The target was the flagellar protein FliS from an unclassified Hydrogenobaculum.

Target sequence: MYQNLKDSYVENMLFSANPLQLIIIAYDKAIEFMELAIEAIDAGLDNIDNLIKKCEYITKATEAVAILHDSLNFEKGGQVAKDLSNFYRVILEGLLIANQKNDKELLQNMIMMLSGVKQAWEELERREYGSKSVATEKAAPAV

Starting minibinder sequence: MSEEQLEAYRQFYAKYWDRFDDEDEEEMKGMSEEEKKEFLADKFAEAAKNLYDAIRTNPELFNDL

Co-folded model of the target and the binder:
Amino acid sequence: MYQNLKDSYVENMLFSANPLQLIIIAYDKAIEFMELAIEAIDAGLDNIDNLIKKCEYITKATEAVAILHDSLNFEKGGQVAKDLSNFYRVILEGLLIANQKNDKELLQNMIMMLSGVKQAWEELERREYGSKSVATEKAAPAV
Amino acid sequence: MSEEQLEAYRQFYAKYWDRFDDEDEEEMKGMSEEEKKEFLADKFAEAAKNLYDAIRTNPELFNDL
Repeated sequence: MYQNLKDSYVENMLFSANPLQLIIIAYDKAIEFMELAIEAIDAGLDNIDNLIKKCEYITKATEAVAILHDSLNFEKGGQVAKDLSNFYRVILEGLLIANQKNDKELLQNMIMMLSGVKQAWEELERREYGSKSVATEKAAPAV
Repeated sequence: MSEEQLEAYRQFYAKYWDRFDDEDEEEMKGMSEEEKKEFLADKFAEAAKNLYDAIRTNPELFNDL
């Protein structure tokens, strides 16, 4: 077991993620996998390795969005949780279609949609947890 | 939200315009297929903008995550 004071700055970044940071990470993963699927399509799906990569990346994007959908709290979130549920369901259906049809344009649209909502989470996270510079957090976070 | 992000919502929802709920059916009576597509695309782009604003101004959305 390692002391919190030893190399805690790196571990603090991983273990101190607030709930909003976890949501933002899930968005980033979904977007990253959609971008990788586009790259696999651009590389040519007549190559079986690229076809396998495309399917794998879209599956991983789907898993990230499914976690977001399954994590909603309708009791506390009310109408916004319902609107987010509908948004995630639309994305999940779009991923199914994009995978079936190898639709790069659909993937690009969904990346833009997720990025827009992600910005709202980033603004909320900054408001709720304060904005600290990376240097300030690395140097001496208040414990 | 940027204009490009809103346009992506419009294009996405234009492909799925037939998934609108029944509350909008009265507003779409007498519309052509093209008019319905545009109406729903614009409505869902507005909903996306409202969702964005609701998220960033409401800190209690996901306190159980």

All structures and effects on binding described here were computed, and none was measured experimentally.

## Mutant 1: Y9F+R56K

When Y9F+R56K was applied, predicted binding strengthened greatly. The starting design had no reliable bound model, whereas here Phe9, in the binder's first helix, packed against target Phe87 and Met113. Lys56, in the second helix, lay against target Ala120, formed a salt bridge with Glu123 and made a backbone hydrogen bond to Arg127. Both changes were carried forward, their separate contributions unresolved.

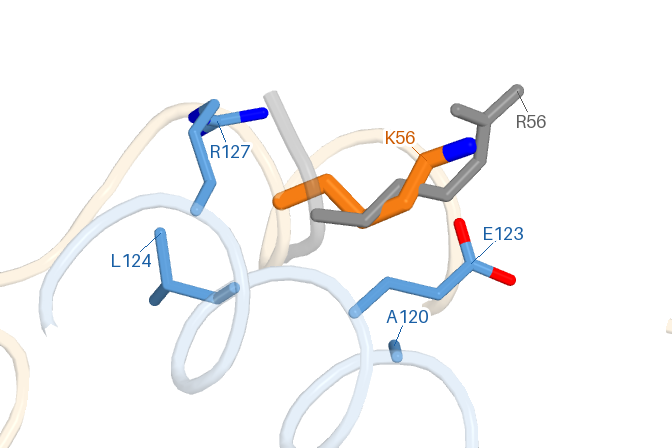
R56K beside target Ala120, Glu123, Leu124 and Arg127, with the old side chain gray, the new one orange and target residues blue. The close-ups each come from a single predicted structure, whose polar contacts are dashed; the discussion ignores those that don't recur across predictions.

## Mutant 2: R19Y

With R19Y, binding dropped sharply, according to the model. Arg19, in the first helix, had rested on target Ile97 near the like-charged Lys101. Although tyrosine removed that potential repulsion, no dependable complex emerged, suggesting that arginine's flexibility or charge suited the site.

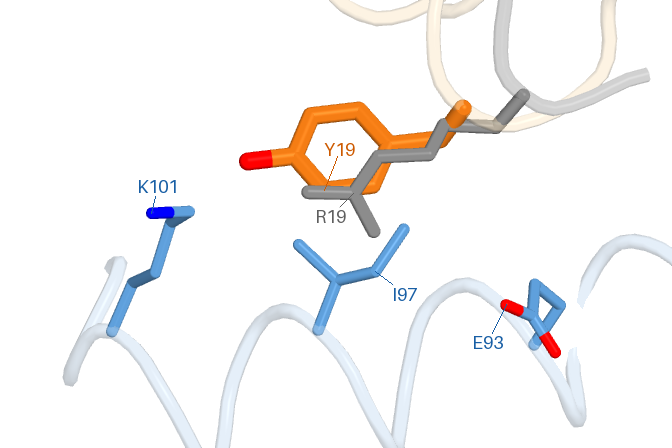
R19Y with target Glu93, Ile97 and Lys101.

## Mutant 3: Y52F

The Y52F mutant was expected to bind less avidly than the running best. Phenylalanine preserved this second-helix residue's packing on target Gln119 and Ala120 but lacked the hydroxyl that had bonded to Glu123. That lost hydrogen bond was the likely cause.

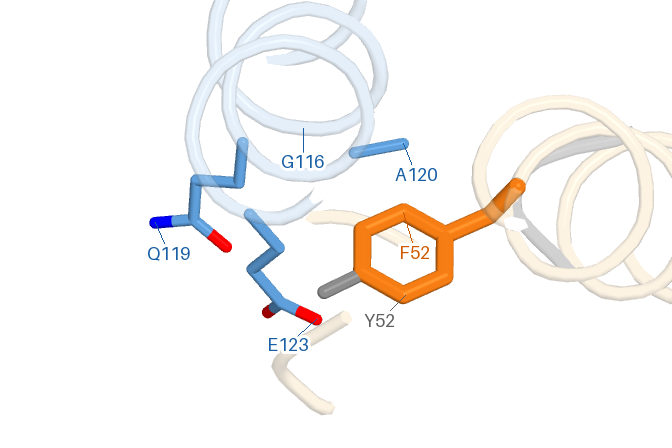
Y52F with target Gln119, Ala120 and Glu123.

## Mutant 4: L51N+F62E

Introducing L51N+F62E brought a steep decline in predicted binding. Binder Leu51 had contacted target Asp83, Leu84 and Phe87. Phe62, in the loop after the second helix, had occupied a pocket formed by target Ile23, Leu68, Ser71, Leu72, Leu84, Tyr88 and Trp121. Polar replacements at two largely hydrophobic sites plausibly explained why the mutant could not be placed reliably.

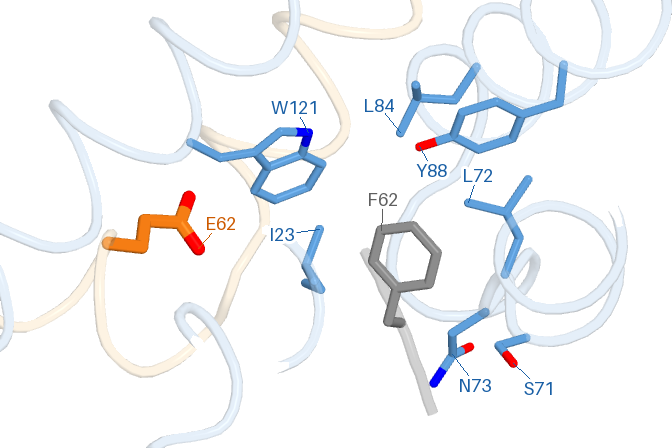
F62E laid onto the earlier design's pose, near target Ile23, Leu72, Tyr88 and Trp121.

## Mutant 5: R19I+F62S

For the R19I+F62S variant, computed binding strength shrank greatly, and the binding mode became uncertain. Serine was probably too small to fill the Phe62 pocket, but the simultaneous replacement of Arg19 beside target Ile97 could also have contributed.

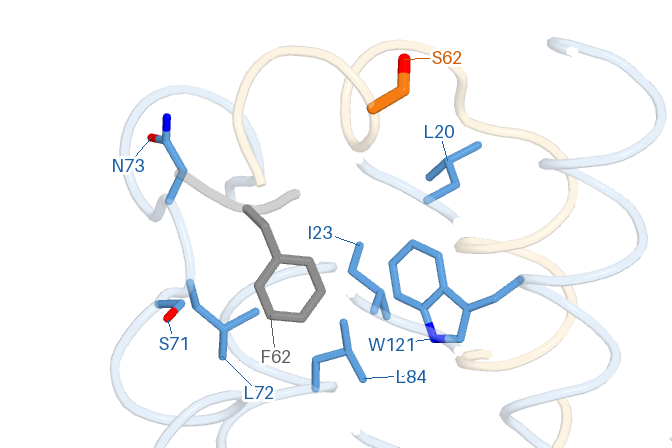
F62S laid onto the earlier design's pose, near target Ile23, Leu72, Leu84 and Trp121.

## Mutant 6: Q5E+F12S+L51I

When Q5E+F12S+L51I was applied, predicted binding weakened severely, leaving no trustworthy complex. Binder Gln5 had lain against target Gly116, and Phe12 had covered Val90, Gly94, Leu106, Met110 and Met113. Losing that ring seemed the likeliest cause, although the new charge at position 5 and altered branching at 51 were not tested separately.

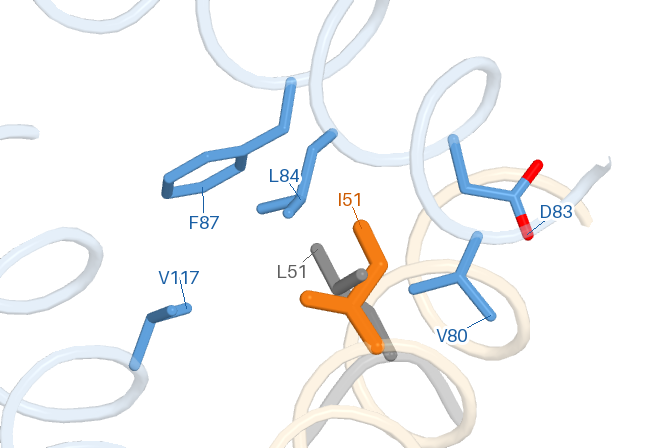
L51I with target Asp83, Leu84 and Phe87.

## Mutant 7: F20K+Y52E

With F20K+Y52E, modelled binding fell sharply and no settled arrangement remained. Binder Phe20, in the first helix, had packed against target Val90 and Glu93. Both changes exchanged a ring for a charge, and glutamate at 52 would presumably have repelled target Glu123, to which tyrosine had bonded.

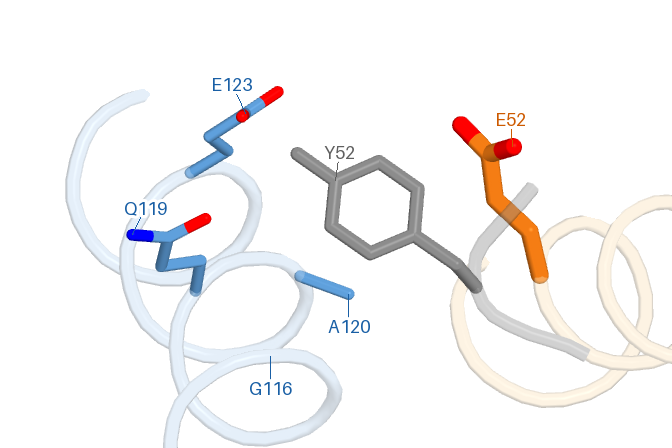
Y52E laid onto the earlier design's pose, near target Gln119, Ala120 and Glu123.

## Mutant 8: I55M

The I55M mutant was predicted to bind far less avidly than the running best. Ile55, in the second helix, had fitted against target Leu84, Ala120 and Trp121. Methionine, though also hydrophobic, gave no credible complex, suggesting that the site depended on isoleucine's compact, branched shape.

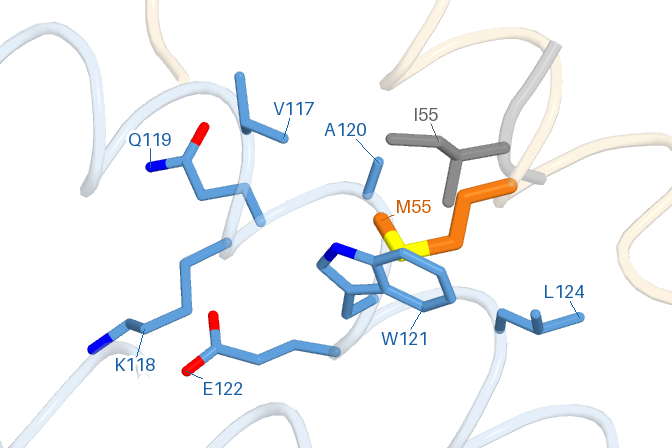
I55M laid onto the earlier design's pose, near target Ala120, Trp121 and Leu124.

## Mutant 9: F62W

Introducing F62W produced a large decline in expected binding, and the binder could no longer be positioned with confidence. Tryptophan retained aromatic character, so its double ring was probably too bulky for the pocket bounded by target Ile23, Leu72 and Trp121.

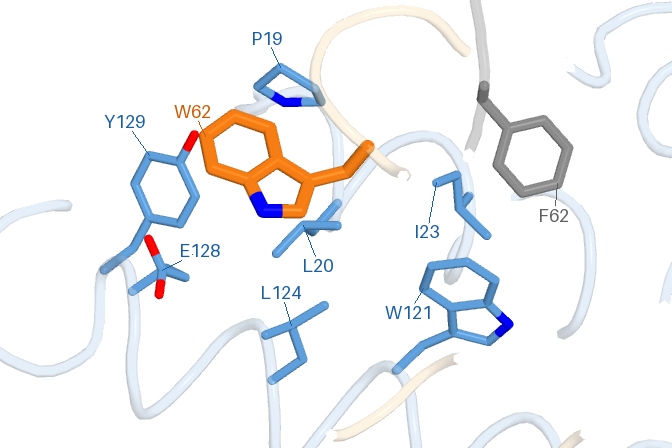
F62W laid onto the earlier design's pose, near target Pro19, Ile23 and Trp121.

## Mutant 10: K15A+N58D+F62Y

For the K15A+N58D+F62Y variant, predicted binding strength grew. Binder Tyr62 kept most of the pocket contacts and added hydrogen bonds to target Tyr88 and the Leu68 backbone. In the same loop, Asp58 packed on target Leu124, which asparagine had only grazed, although it approached the like-charged Glu128, and Pro59 gained contact with Val80. Ala15 gave up lysine's salt bridges to target Asp103 and Glu105.

The new hydrogen bonds offered a plausible explanation, but no change was isolated. All three entered the running best.

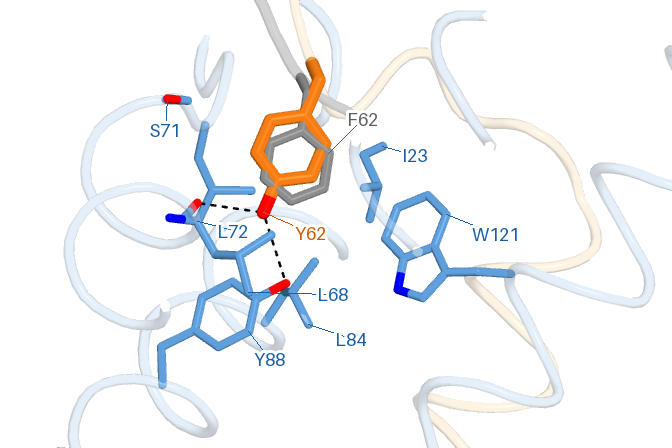
F62Y with target Ile23, Leu68, Leu72, Tyr88 and Trp121.

## Mutant 11: Y16S+F20I

When Y16S+F20I was applied, computed binding weakened greatly, and the model yielded no dependable placement. Binder Tyr16 had packed on target Ile97 and Leu106 while hydrogen-bonding to Asp103, a span that serine probably could not cover. Isoleucine at 20 may also have fitted target Val90 and Glu93 less well than phenylalanine.

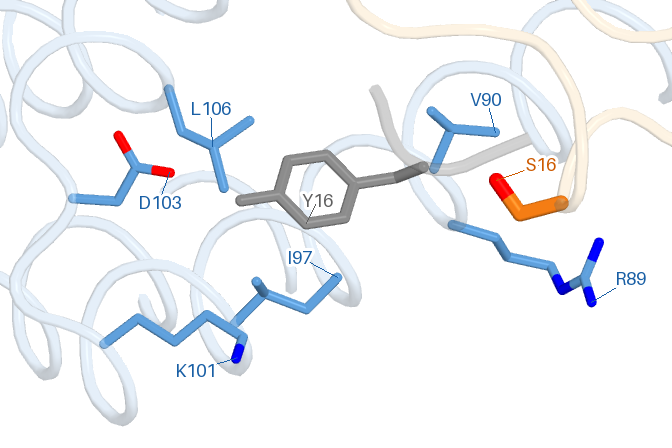
Y16S laid onto the earlier design's pose, near target Ile97, Asp103 and Leu106.

## Mutant 12: F9Y

With F9Y, binding dropped steeply in the prediction. The ring still met target Phe87 and Met113 and even gained a hydrogen bond to the Met113 backbone, while binder Met1 lost contact with target Val117. Accommodating a hydroxyl at this nonpolar site may have cost more than the bond returned.

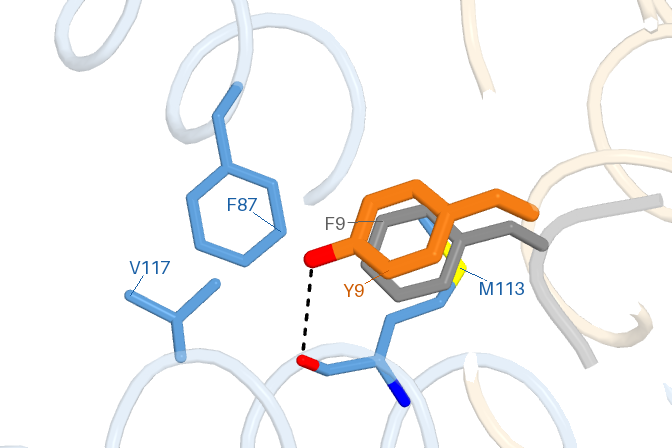
F9Y with target Phe87, Met113 and Val117.

## Mutant 13: F9Y+K56R

The F9Y+K56R mutant was expected to bind far less avidly than the running best. Unlike F9Y alone, this double reversion left no reliable bound model. The difference hinted that lysine suited the site beside target Glu123 and Arg127 better than the bulkier arginine.

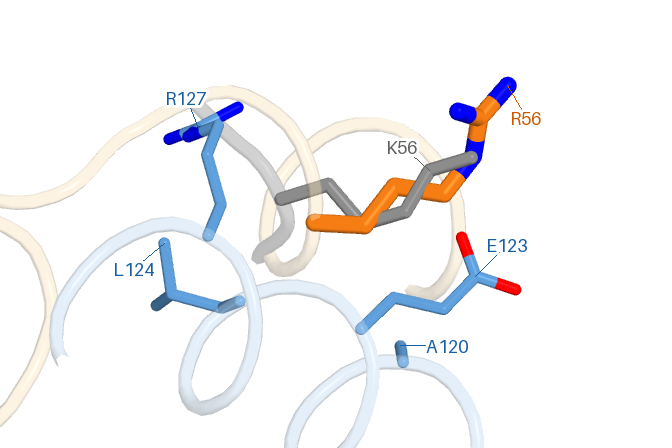
K56R with target Ala120, Glu123, Leu124 and Arg127.

## Mutant 14: Q5N+E60N+L61Y

Introducing Q5N+E60N+L61Y led to a decline in predicted binding. In the binder's loop, Asn60 only brushed target Lys76, against which glutamate had packed. Tyr61 gained target Leu84 but lost leucine's contact with Ala81 and its backbone hydrogen bond to Asn73. Binder Glu4 and Asp58 also parted from target Met112 and Leu124, respectively.

These losses apparently outweighed new hydrogen bonds from Asn5 to target Gln119 and the Met112 backbone, and from Asn63 to the Ser71 backbone.

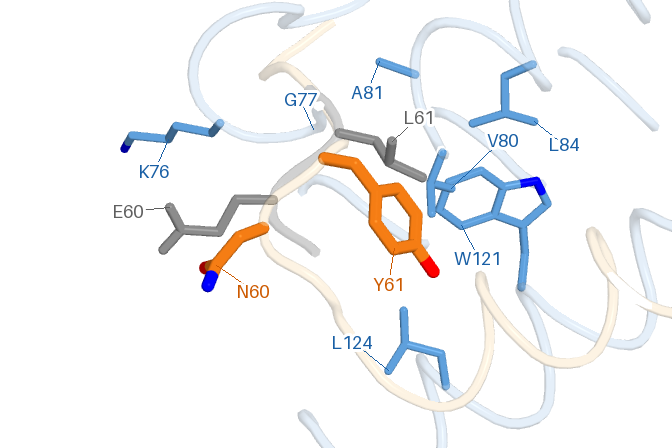
L61Y and E60N with target Lys76, Val80, Ala81, Leu84 and Trp121.

## Mutant 15: F44L+A54L

For the F44L+A54L variant, modelled binding strength shrank markedly, with no convincing complex. In the second helix, Phe44 had touched target Val90 and Met113, and Ala54 had sat against Val80. Leucine may have crowded the latter site, although an effect at 44 could not be excluded.

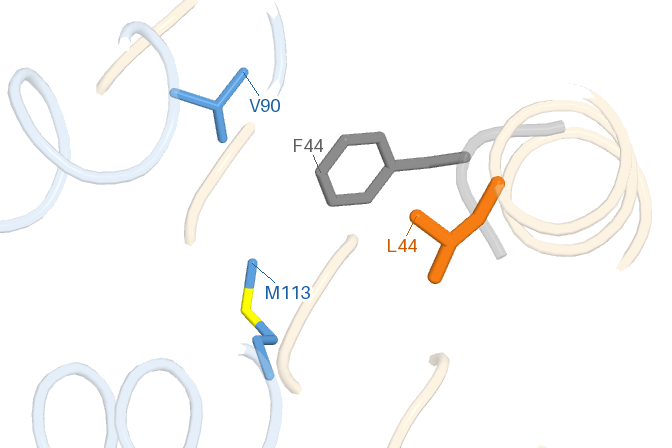
F44L laid onto the earlier design's pose, near target Val90 and Met113.

## Mutant 16: A54L+I55A

When A54L+I55A was applied, predicted binding again weakened greatly and the placement was uncertain. The changes added bulk against target Val80 and removed it from Ala120 and Trp121. Crowding at one site, a cavity at the other, or both could have been responsible.

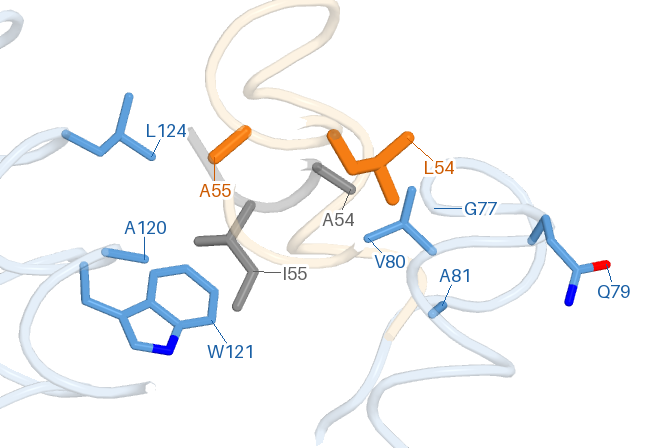
I55A and A54L laid onto the earlier design's pose, near target Val80, Ala120 and Trp121.

## Mutant 17: F44M

With F44M, binding rose, according to the model, and the change was carried forward. Methionine made no persistent contact with the target, whereas phenylalanine had touched target Val90 and Met113. The contacts therefore did not explain the gain.

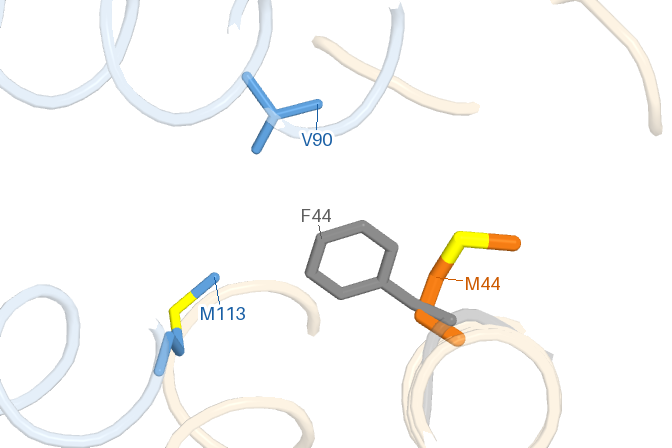
F44M with target Val90 and Met113.

## Mutant 18: D58E

The D58E mutant was predicted to bind less avidly than the running best. Binder Asp58 by then had no lasting target contact, while the longer glutamate reached target Val80. Placing a charge against that nonpolar residue may have been unfavorable.

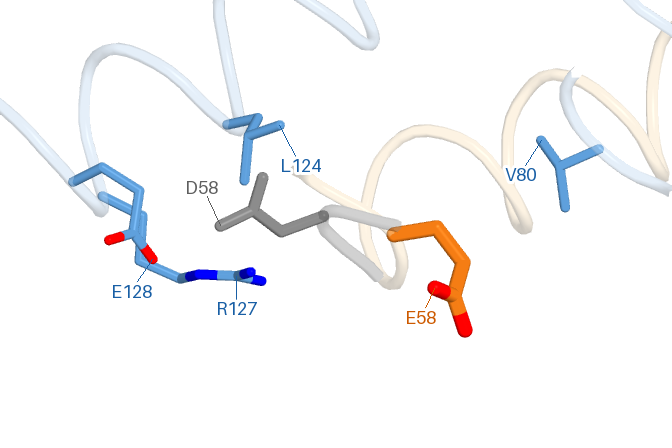
D58E with target Val80, Leu124, Arg127 and Glu128.

## The final design and the target's preferences

The best design overall was mutant 17, carrying Y9F+K15A+F44M+R56K+N58D+F62Y. It had a confidently modelled interface and was predicted to bind far better than the starting design.

Final sequence: MSEEQLEAFRQFYAAYWDRFDDEDEEEMKGMSEEEKKEFLADKMAEAAKNLYDAIKTDPELYNDL

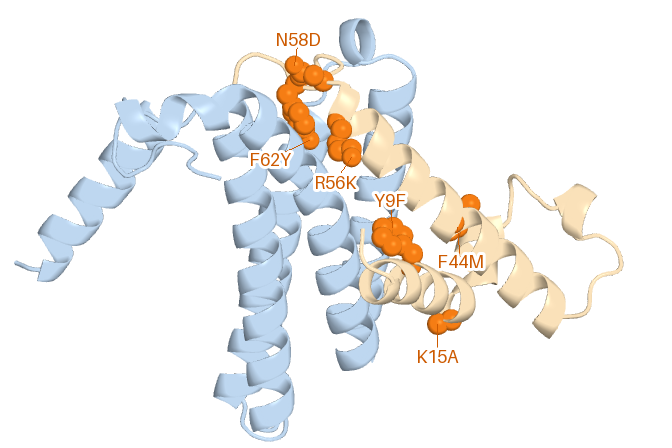
The final complex, with the target pale blue, the binder pale orange and side chains differing from the start as orange spheres.

On the binder's first helix, the predictions favored phenylalanine over tyrosine at 9, against target Phe87 and Met113, and arginine at 19, which in the final model formed a salt bridge with Glu93. The rings of Phe12, Tyr16 and Phe20 covered the target surface around Val90, Ile97 and Leu106, although they were replaced only in combinations.

On the second helix, the predictions favored branched Ile55 against target Ala120 and Trp121, the Tyr52 hydroxyl and Lys56 charge toward Glu123, and methionine at 44. Leu51 and the small Ala54 appeared worth keeping, on less direct evidence. In the loop, the best models had aspartate at 58, Leu61 bonded through its backbone to target Asn73, and a single aromatic ring at 62, possibly best as tyrosine bonded to Tyr88 and Leu68.

The predictions argued against shrinking or charging the hydrophobic anchors, against extra bulk at 62 and probably 54, and against assuming that an added hydrogen bond or contact would compensate for a poorer fit.